Shaping an antibody against a Spo0E family phosphatase

The binder covers a helical surface where lysines and arginines lie beside a tyrosine and a cluster of leucines. This surface belongs to a Spo0E family sporulation regulatory protein, an aspartic acid phosphatase from Bacillus sp. AFS073361.

Target sequence: MDLLYIYIKENVKKRQSREMQVVKMKRYNRHLLELEIEVIRSQLIKTASEKGISHPDVLSLSQLLDSRIIALQKSDSPTV

Starting antibody Fv: VH: QVQLQESGAELMKPGASVKLSCKTSGYTFTEYDIEWLKQRPGHGLEWVGEINPKNGDTKYNEKFKGRATFTADTSSNMAYMQLSSLTTEDSAIYYCARGDEDNPLTFAYWGQGTSVTVSS VL: DIVMTQSPSSLSVSAGEKVTLSCKSSQSLIDEDYGVNLLAWYQQKPGQAPKLLIYGASFRYSGVPDRFTGSGSGTDFTLTISSVQAEDLAVYYCQNVNIDSSTFGAGTKLELK

Co-folded model of the target and the binder:
């Protein structure tokens, strides 16, 4: 019985399967984050229109939006 | 339109094996995982596992590992779940399901369910 | 495994009333990389398969009426029905969305008086 050969084959298949599952999870998470960004963007525009662009609520929403866009960019970056 | 059609009710004895089927239509079978779920009164919904029909990869909930086996036949667009060493705890409705196009980890499309009854 | 706890276990209300259902997880459902909530809600009417209502804690699935609203974050989530209709008689489940092992709450049964 060639236990080393079986072990190597099983670990290669396991890694390939895990990589496909990670892609599935990334696609789901990315979609949710994109939806959240659009909600925050709409809230920011509405709040700026109603309260003025200098209002503290506008600053808070702008900072939140920036943090979510940065999170999206970091998650899409290839690993070196 | 996406449809999942499950096999009919099964009446089984303890210790036997059962094989449930899920016939799919209205989409490209190989592009989406098939999920299997168990629903027993008083226990709610339990995820049994999934199969990728393109490459045959499977993932099982630890509770069912070793007793549940998933297969898929791409020529007939059929997914199967075999459950072995049946006990009365396996009496339940079993669903096949598929993820949404944009939200692949949520179950947007469901079969009608197959009732399995295991009695002495 | 993440334990999902729903309350109440059952609820009886009159048509037109506002209903609030609770779902709590034993661990945070926020994805650390994306900062999104990995929580879904399902409706199961008698004799039918479950139907997806809410994903990402707060986004309504296609065709779901506006009276259904998902909210909450982290470990505490709520499904609100703003004006209950007769067709809303069902069991409602929350789901921890996870690629390795997805778990559901035990459900909340909604009945109409």
């Amino acid at each position: 019985m060639d236990l080393l050969y079986i072990y190597i084959k099983e670990n290669v298949k396991k890694r390939q399967s895990r990589e496909m599952q990670v892609v599935k999870m990334k696609r789901y998470n990315r979609h949710l984050l994109e939806l959240e960004i659009e909600v925050i963007r709409s809230q920011l525009i509405k709040t700026a229109s109603e309260k003025g662009i200098s209002h503290p609520d506008v600053l808070s929403l702008s900072q939140l939006l920036d943090s979510r866009i940065i999170a999206l960019q970091k998650s899409d970056s290839p690993t070196v | 339109q996406v449809q999942l059609q499950e096999s009919g009710a099964e009446l089984m004895k303890p210790g036997a094996s059962v094989k449930l089927s899920c016939k799919t239509s209205g989409y490209t079978f190989t592009e989406y995982d098939i999920e299997w779920l168990k629903q027993r009164p008083g226990h709610g919904l339990e995820w049994v596992g999934e199969i990728n029909p393109k490459n045959g990869d499977t993932k099982y909930n630890e509770k069912f590992k070793g007793r549940a086996t998933f297969t898929a036949d791409t020529s007939s667009n059929m997914a199967y779940m075999q459950l072995s060493s049946l006990t009365t705890e396996d009496s339940a409705i079993y669903y096949c399901a598929r993820g949404d196009e944009d939200n692949p980890l949520t179950f947007a499309y469901w079969g009608q369910g197959t009732s399995v009854t295991v009695s002495s | 495994d993440i334990v999902m706890t729903q309350s109440p276990s059952s609820l009886s209300v009159s048509a037109g009333e506002k209903v609030t259902l609770s779902c709590k997880s034993s661990q945070s459902l926020i994805d650390e990389d994306y900062g999104v909530n990995l929580l879904a809600w399902y409706q199961q009417k008698p004799g039918q398969a479950p139907k997806l209502l809410i994903y990402g804690a707060s986004f309504r699935y296609s065709g779901v009426p506006d009276r259904f609203t998902g909210s909450g974050s982290g470990t505490d989530f709520t499904l609100t029905i703003s004006s209950v209709q007769a067709e809303d008689l069902a069991v409602y489940y929350c789901q921890n969305v996870n690629i390795d092992s997805s778990t559901f709450g035990a459900g909340t049964k909604l009945e109409l008086k």

Every structure and binding effect here is computed, not measured. Binder residues carry H: for the heavy chain or L: for the light, numbered sequentially along each chain, while target residues have no prefix. Each mutant is built on and compared with the incumbent, the best design so far.

Does the binder attach better after H:D33K and H:N55V? No, it is predicted to attach less well. H:D33 in CDR-H1 forms a salt bridge with K24, and H:N55 in CDR-H2 grazes M20. A lysine facing K24 might be repelled, but the mutant has no reliable modelled placement and neither mutation is tested alone. The starting design stays.

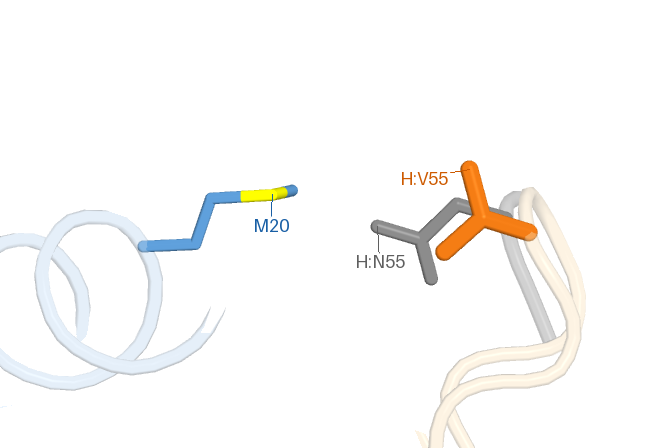
H:N55V is overlaid on the earlier pose near M20, with the old side chain gray, the new one orange and target residues blue. In every panel, a dashed line is a polar contact in that particular model; only those that persist from model to model count as bonds in the text.

How does L:Y34D rate as a change to binding? Harmful, by prediction, so it is dropped. This CDR-L1 tyrosine lies against N29, R30, L33 and S75 and makes a backbone hydrogen bond with R68. The mutant's pose is uncertain, but a short, charged aspartate probably cannot cover the surface that the ring does.

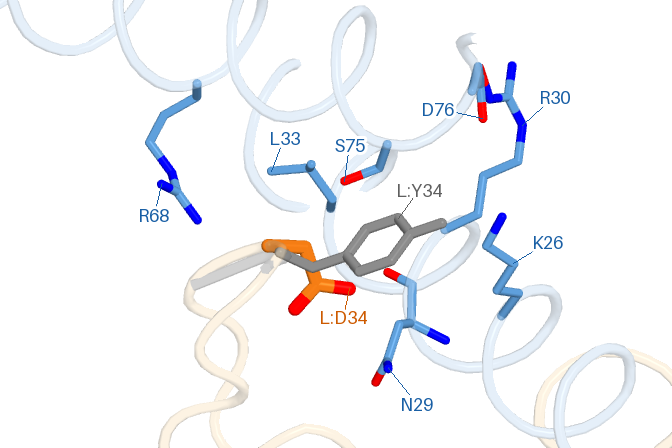
L:Y34D is overlaid on the earlier pose among N29, R30, L33, R68 and S75.

Is there any binding benefit from H:D102H, L:Y34L and L:V36Y? None, the set is a predicted liability and is discarded. In the incumbent, H:D102 of CDR-H3 rests against the target's H31, and L:V36 sits near L:Y34, touching N29, L32 and L33. Moving the aromatic bulk along CDR-L1 may spoil its fit, though without a dependable new pose the blame cannot be assigned.

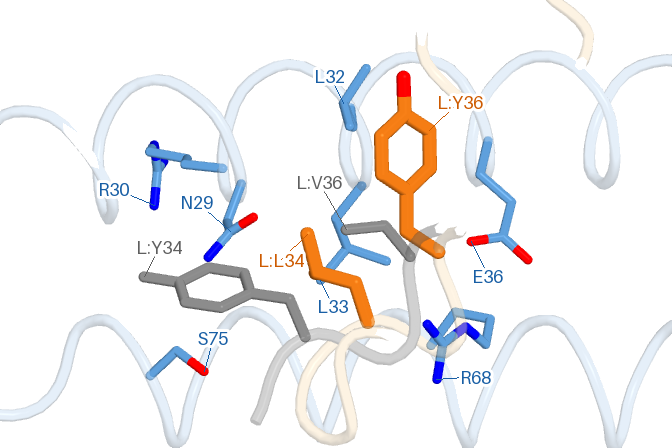
L:Y34L and L:V36Y are overlaid on the earlier pose near N29, R30, L32 and L33.

Would you expect H:D33W, H:N103F and L:Y34N to loosen the binder's hold? Yes, the modelled hold loosens, and the incumbent stays. These mutations replace an acid paired with K24, a CDR-H3 asparagine lying against Y28, and the CDR-L1 ring. Any of them could matter, and the new contacts cannot be trusted to say which.

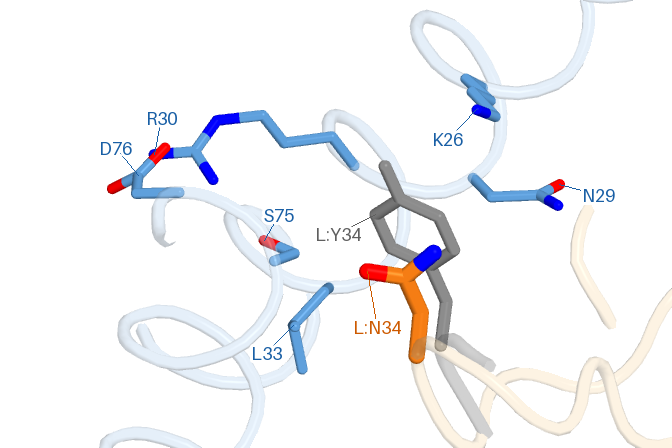
L:Y34N is shown with K26, N29, R30, L33, S75 and D76.

Is binding enhanced by H:D33K, H:N55V and H:T106V? Yes, predicted binding is enhanced, and this mutant becomes the incumbent. H:K33 lies against Q21 instead of pairing with K24, H:V55 has no lasting contact, and H:V106 in CDR-H3 only brushes Y28, where threonine sat snugly. The salt bridges from H:E35 and H:E50 to K24 also go, as does the backbone hydrogen bond from H:E101 to R27.

Only H:T106V separates this mutant from the first, so it makes the difference in this background. Trading a hydroxyl for a methyl may let the loop settle differently, but the contacts do not explain the gain.

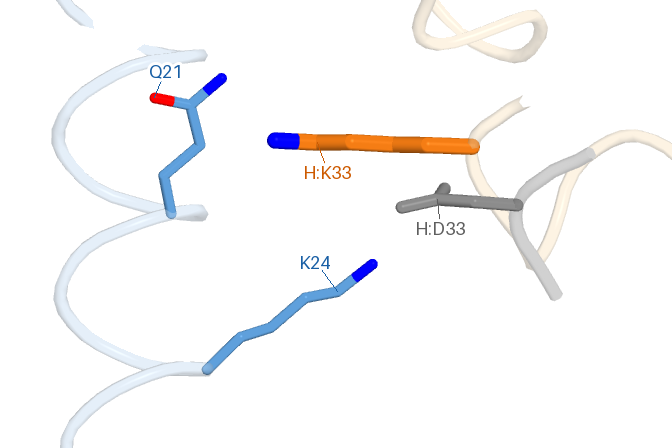
H:D33K is shown with Q21 and K24.

Can you say whether the binder attaches better after H:D100W and H:A108I? Yes, it is computed to attach better, and both are kept. Neither CDR-H3 position touches the target steadily before or after, and L:L38 loses contact with Y28. Larger hydrophobic side chains might brace the loop, though their separate contributions are unknown.

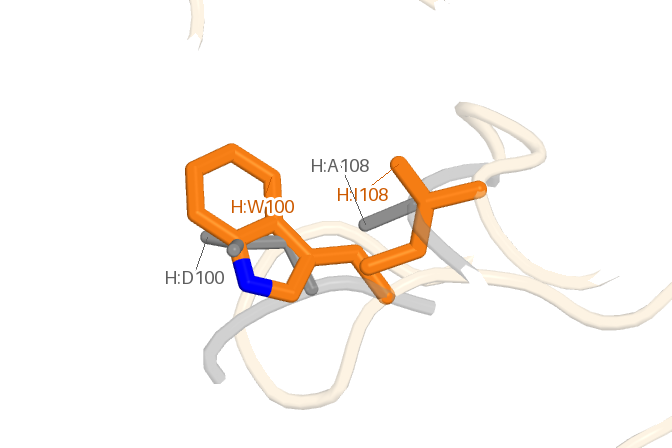
H:D100W and H:A108I are shown with no target residue close enough to draw.

How would you rate L:S101P for binding? Beneficial, the prediction says, and it is carried forward. Neither serine nor proline at this CDR-L3 position holds a target contact. Elsewhere, L:L38 shifts from M25 to N29 and L:I99 leaves Q21. Proline restricts the backbone, so the benefit may come through loop shape.

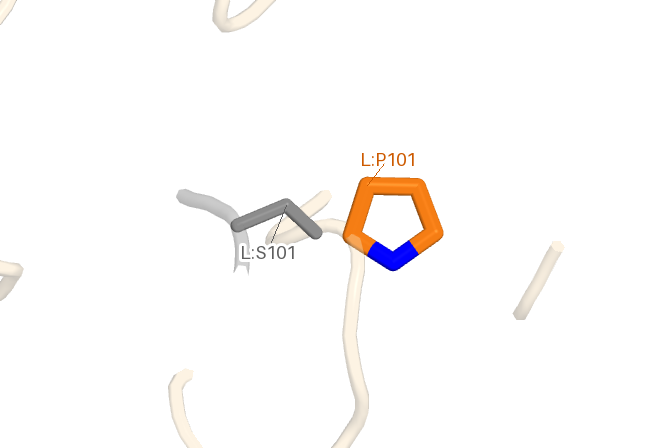
L:S101P is shown with no target residue in drawing range.

Does H:G56N bring any binding benefit? No benefit and no harm are predicted, so glycine stays. The CDR-H2 glycine has no stable contact, and asparagine merely grazes K14, probably too lightly to matter.

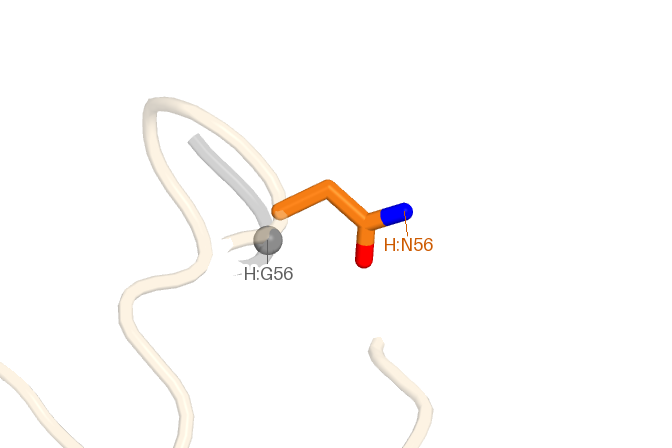
H:G56N is shown with no target residue near enough to include.

Would you expect L:D100E to loosen the hold on the target? No, it is predicted to tighten it, and the glutamate is kept. This CDR-L3 aspartate pairs with R18 in the starting design but has no steady partner in the incumbent, and the longer glutamate finds none either. H:E101 gains contact with K24 while H:V55 leaves S17, which suggests an indirect effect without explaining it.

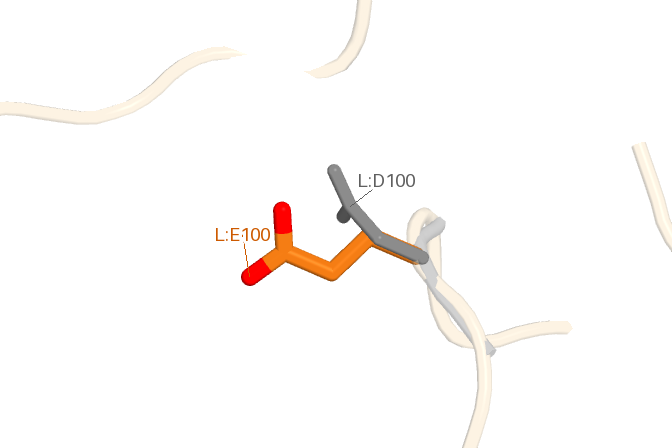
L:D100E is shown with no target residue close enough to appear.

Do H:D102Q and L:L38I enhance binding? No, computed binding is diminished, and neither is kept. By now H:D102 forms a salt bridge with R27, makes a backbone hydrogen bond with Q21 and lies against K24 and Y28. Neutral glutamine only skims Y28 and H31. In CDR-L1, isoleucine brushes N29 and L32, where leucine rested on N29.

H:E101 also lets go of K24, H:P104 moves from Q21 to M25, H:L105 meets M25 and H:V55 regains S17. The lost charge pairs are a plausible cause, but L:L38I may contribute.

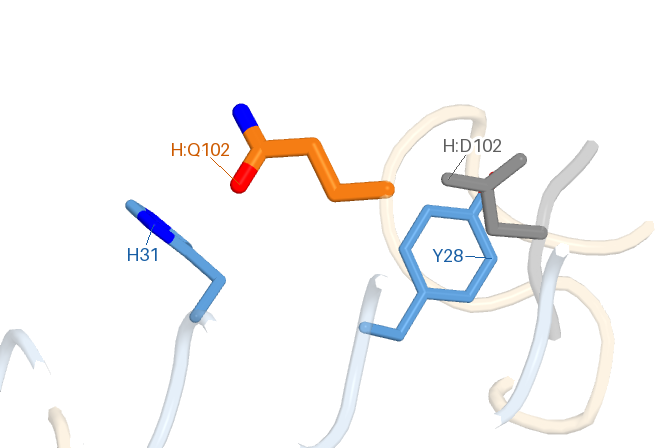
H:D102Q is shown near Y28 and H31, with the old binder overlaid on the new pose.

Does the binder attach better with H:D102K and L:F59I? No, it is predicted to attach far less well, and the incumbent stands. Lysine keeps only the Y28 contact and puts positive charge where an acid paired with R27. In CDR-L2, phenylalanine spans L32, L35 and E36, whereas the smaller isoleucine reaches only L35. The H:D57 salt bridge with R18 disappears too, along with contacts from H:V55 to K14 and H:W100 to Y28. Either mutation could be costly.

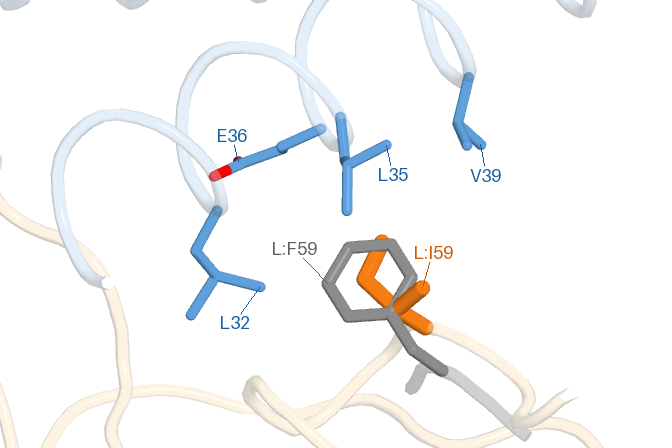
L:F59I is shown with L32, L35, E36 and V39.

How does L:G56L rate as a modification? Very harmful to predicted binding, so it is rejected. This CDR-L2 glycine lies just within reach of Y28 and L32. The mutant cannot be placed with confidence, but leucine probably needs more room than the gap offers, however hydrophobic its neighbours.

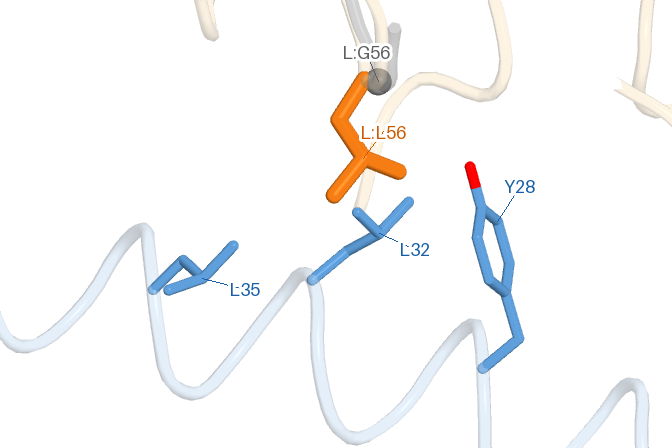
L:G56L is overlaid on the earlier pose beside Y28, L32 and L35.

Is there any binding benefit from L:Y34L alone? None, it is a large predicted liability, and tyrosine stays. Beyond its starting contacts, L:Y34 now touches L72 and hydrogen bonds to D76. No trustworthy pose emerges with leucine, which lacks both the flat ring and the hydroxyl. Hydrophobicity alone seems insufficient here.

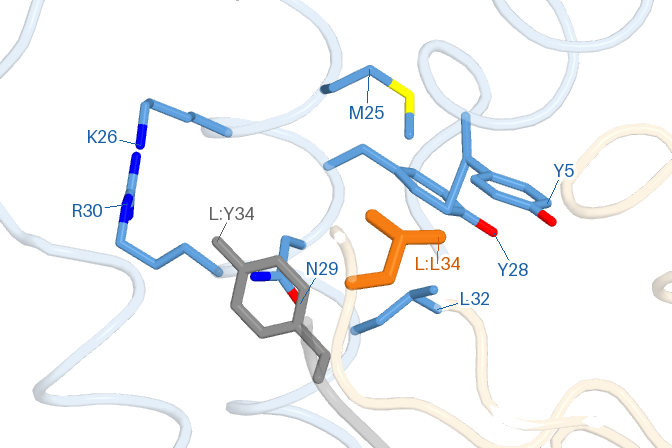
L:Y34L is shown with target residues including M25, Y28, N29, R30 and L32.

Would you expect L:Y34Q to loosen the binder's grip? Yes, the modelled grip loosens greatly, and the mutation is dropped. Glutamine can form hydrogen bonds but has no broad face to lay against R30, L33 and L72, and again the pose is unresolved. Taken with the aspartate and leucine results, this suggests that the site favors tyrosine's combination of ring and polar tip.

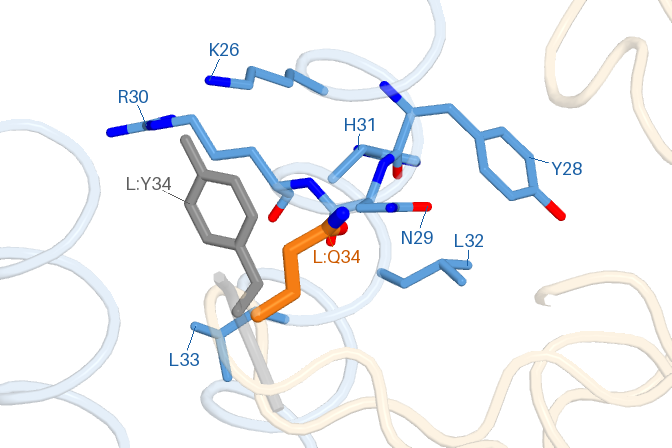
L:Y34Q is overlaid on the earlier pose near K26, N29, R30 and L33.

Is binding enhanced by H:E101K? No, it is essentially unaltered in the prediction, so glutamate stays. This CDR-H3 position loses its salt bridge with K24, yet lysine still lies against that residue. The charge pair apparently adds little, or the new contact between L:L38 and Y28 offsets its loss.

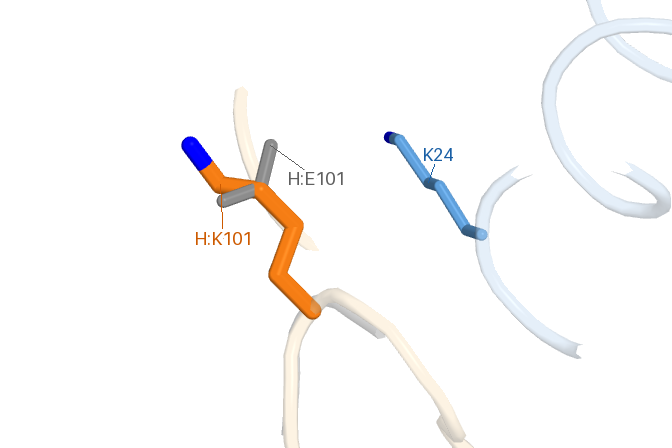
H:E101K is shown with K24.

Can you say whether the binder attaches better after H:D102L? No, it is computed to attach far less well, and aspartate is retained. Leucine keeps the Y28 contact but gives up Q21, K24 and the R27 salt bridge. H:D57 and H:E101 also lose their salt bridges, while L:L38 and L:Y55 gain contact with Y28. Since leucine is branched much like aspartate, the missing carboxylate is the likely cause, consistent with the glutamine and lysine mutants.

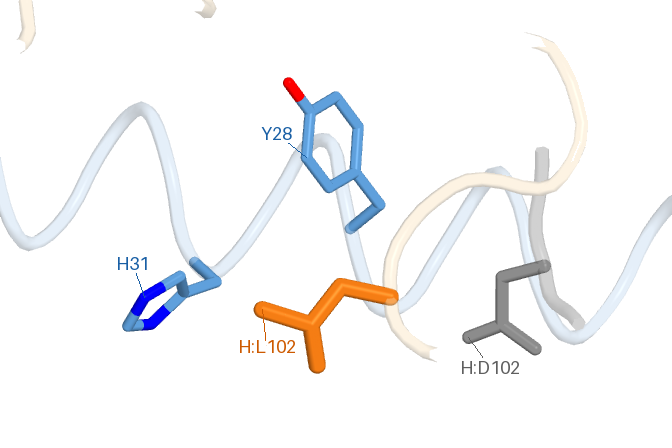
H:D102L is shown near Y28 and H31, with the old binder overlaid on the new pose.

The best design overall carries H:D33K, H:N55V, H:D100W, H:T106V, H:A108I, L:D100E and L:S101P. It is predicted to bind far better than the start, with moderate confidence in the modelled interface.

Final sequence: VH: QVQLQESGAELMKPGASVKLSCKTSGYTFTEYKIEWLKQRPGHGLEWVGEINPKVGDTKYNEKFKGRATFTADTSSNMAYMQLSSLTTEDSAIYYCARGWEDNPLVFIYWGQGTSVTVSS VL: DIVMTQSPSSLSVSAGEKVTLSCKSSQSLIDEDYGVNLLAWYQQKPGQAPKLLIYGASFRYSGVPDRFTGSGSGTDFTLTISSVQAEDLAVYYCQNVNIEPSTFGAGTKLELK

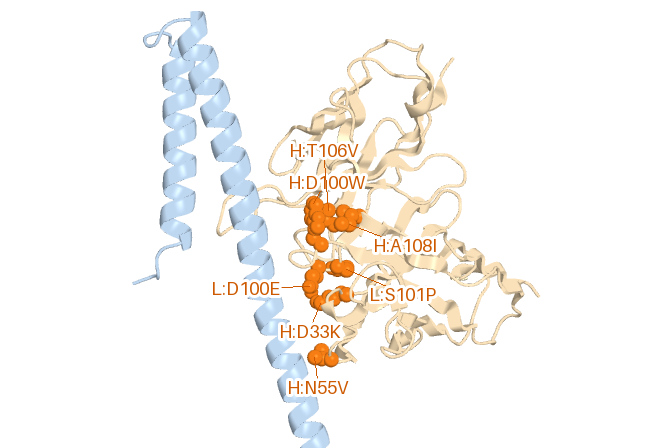
The whole final complex shows the target in pale blue, the binder in pale orange and the side chains that differ from the start as orange spheres.

On the light chain, the predictions favor tyrosine at L:34, spanning N29, R30, L33, L72 and S75, and glycine at L:56, where space looks tight. The best design also covers the target's leucine cluster with L:V36, L:Y55 and L:F59, although none of these is tested alone.

On the heavy chain, they favor aspartate at H:102 facing R27. H:D57 likewise pairs with R18, whereas H:101 tolerates either charge. The predicted gains come with changes that make little direct contact when introduced: valine at H:106 alongside H:K33 and H:V55, the hydrophobic pair H:W100 and H:I108, and glutamate and proline at L:100 and L:101. The changes to avoid are removing the ring at L:34, adding bulk at L:56 and giving up the acid at H:102.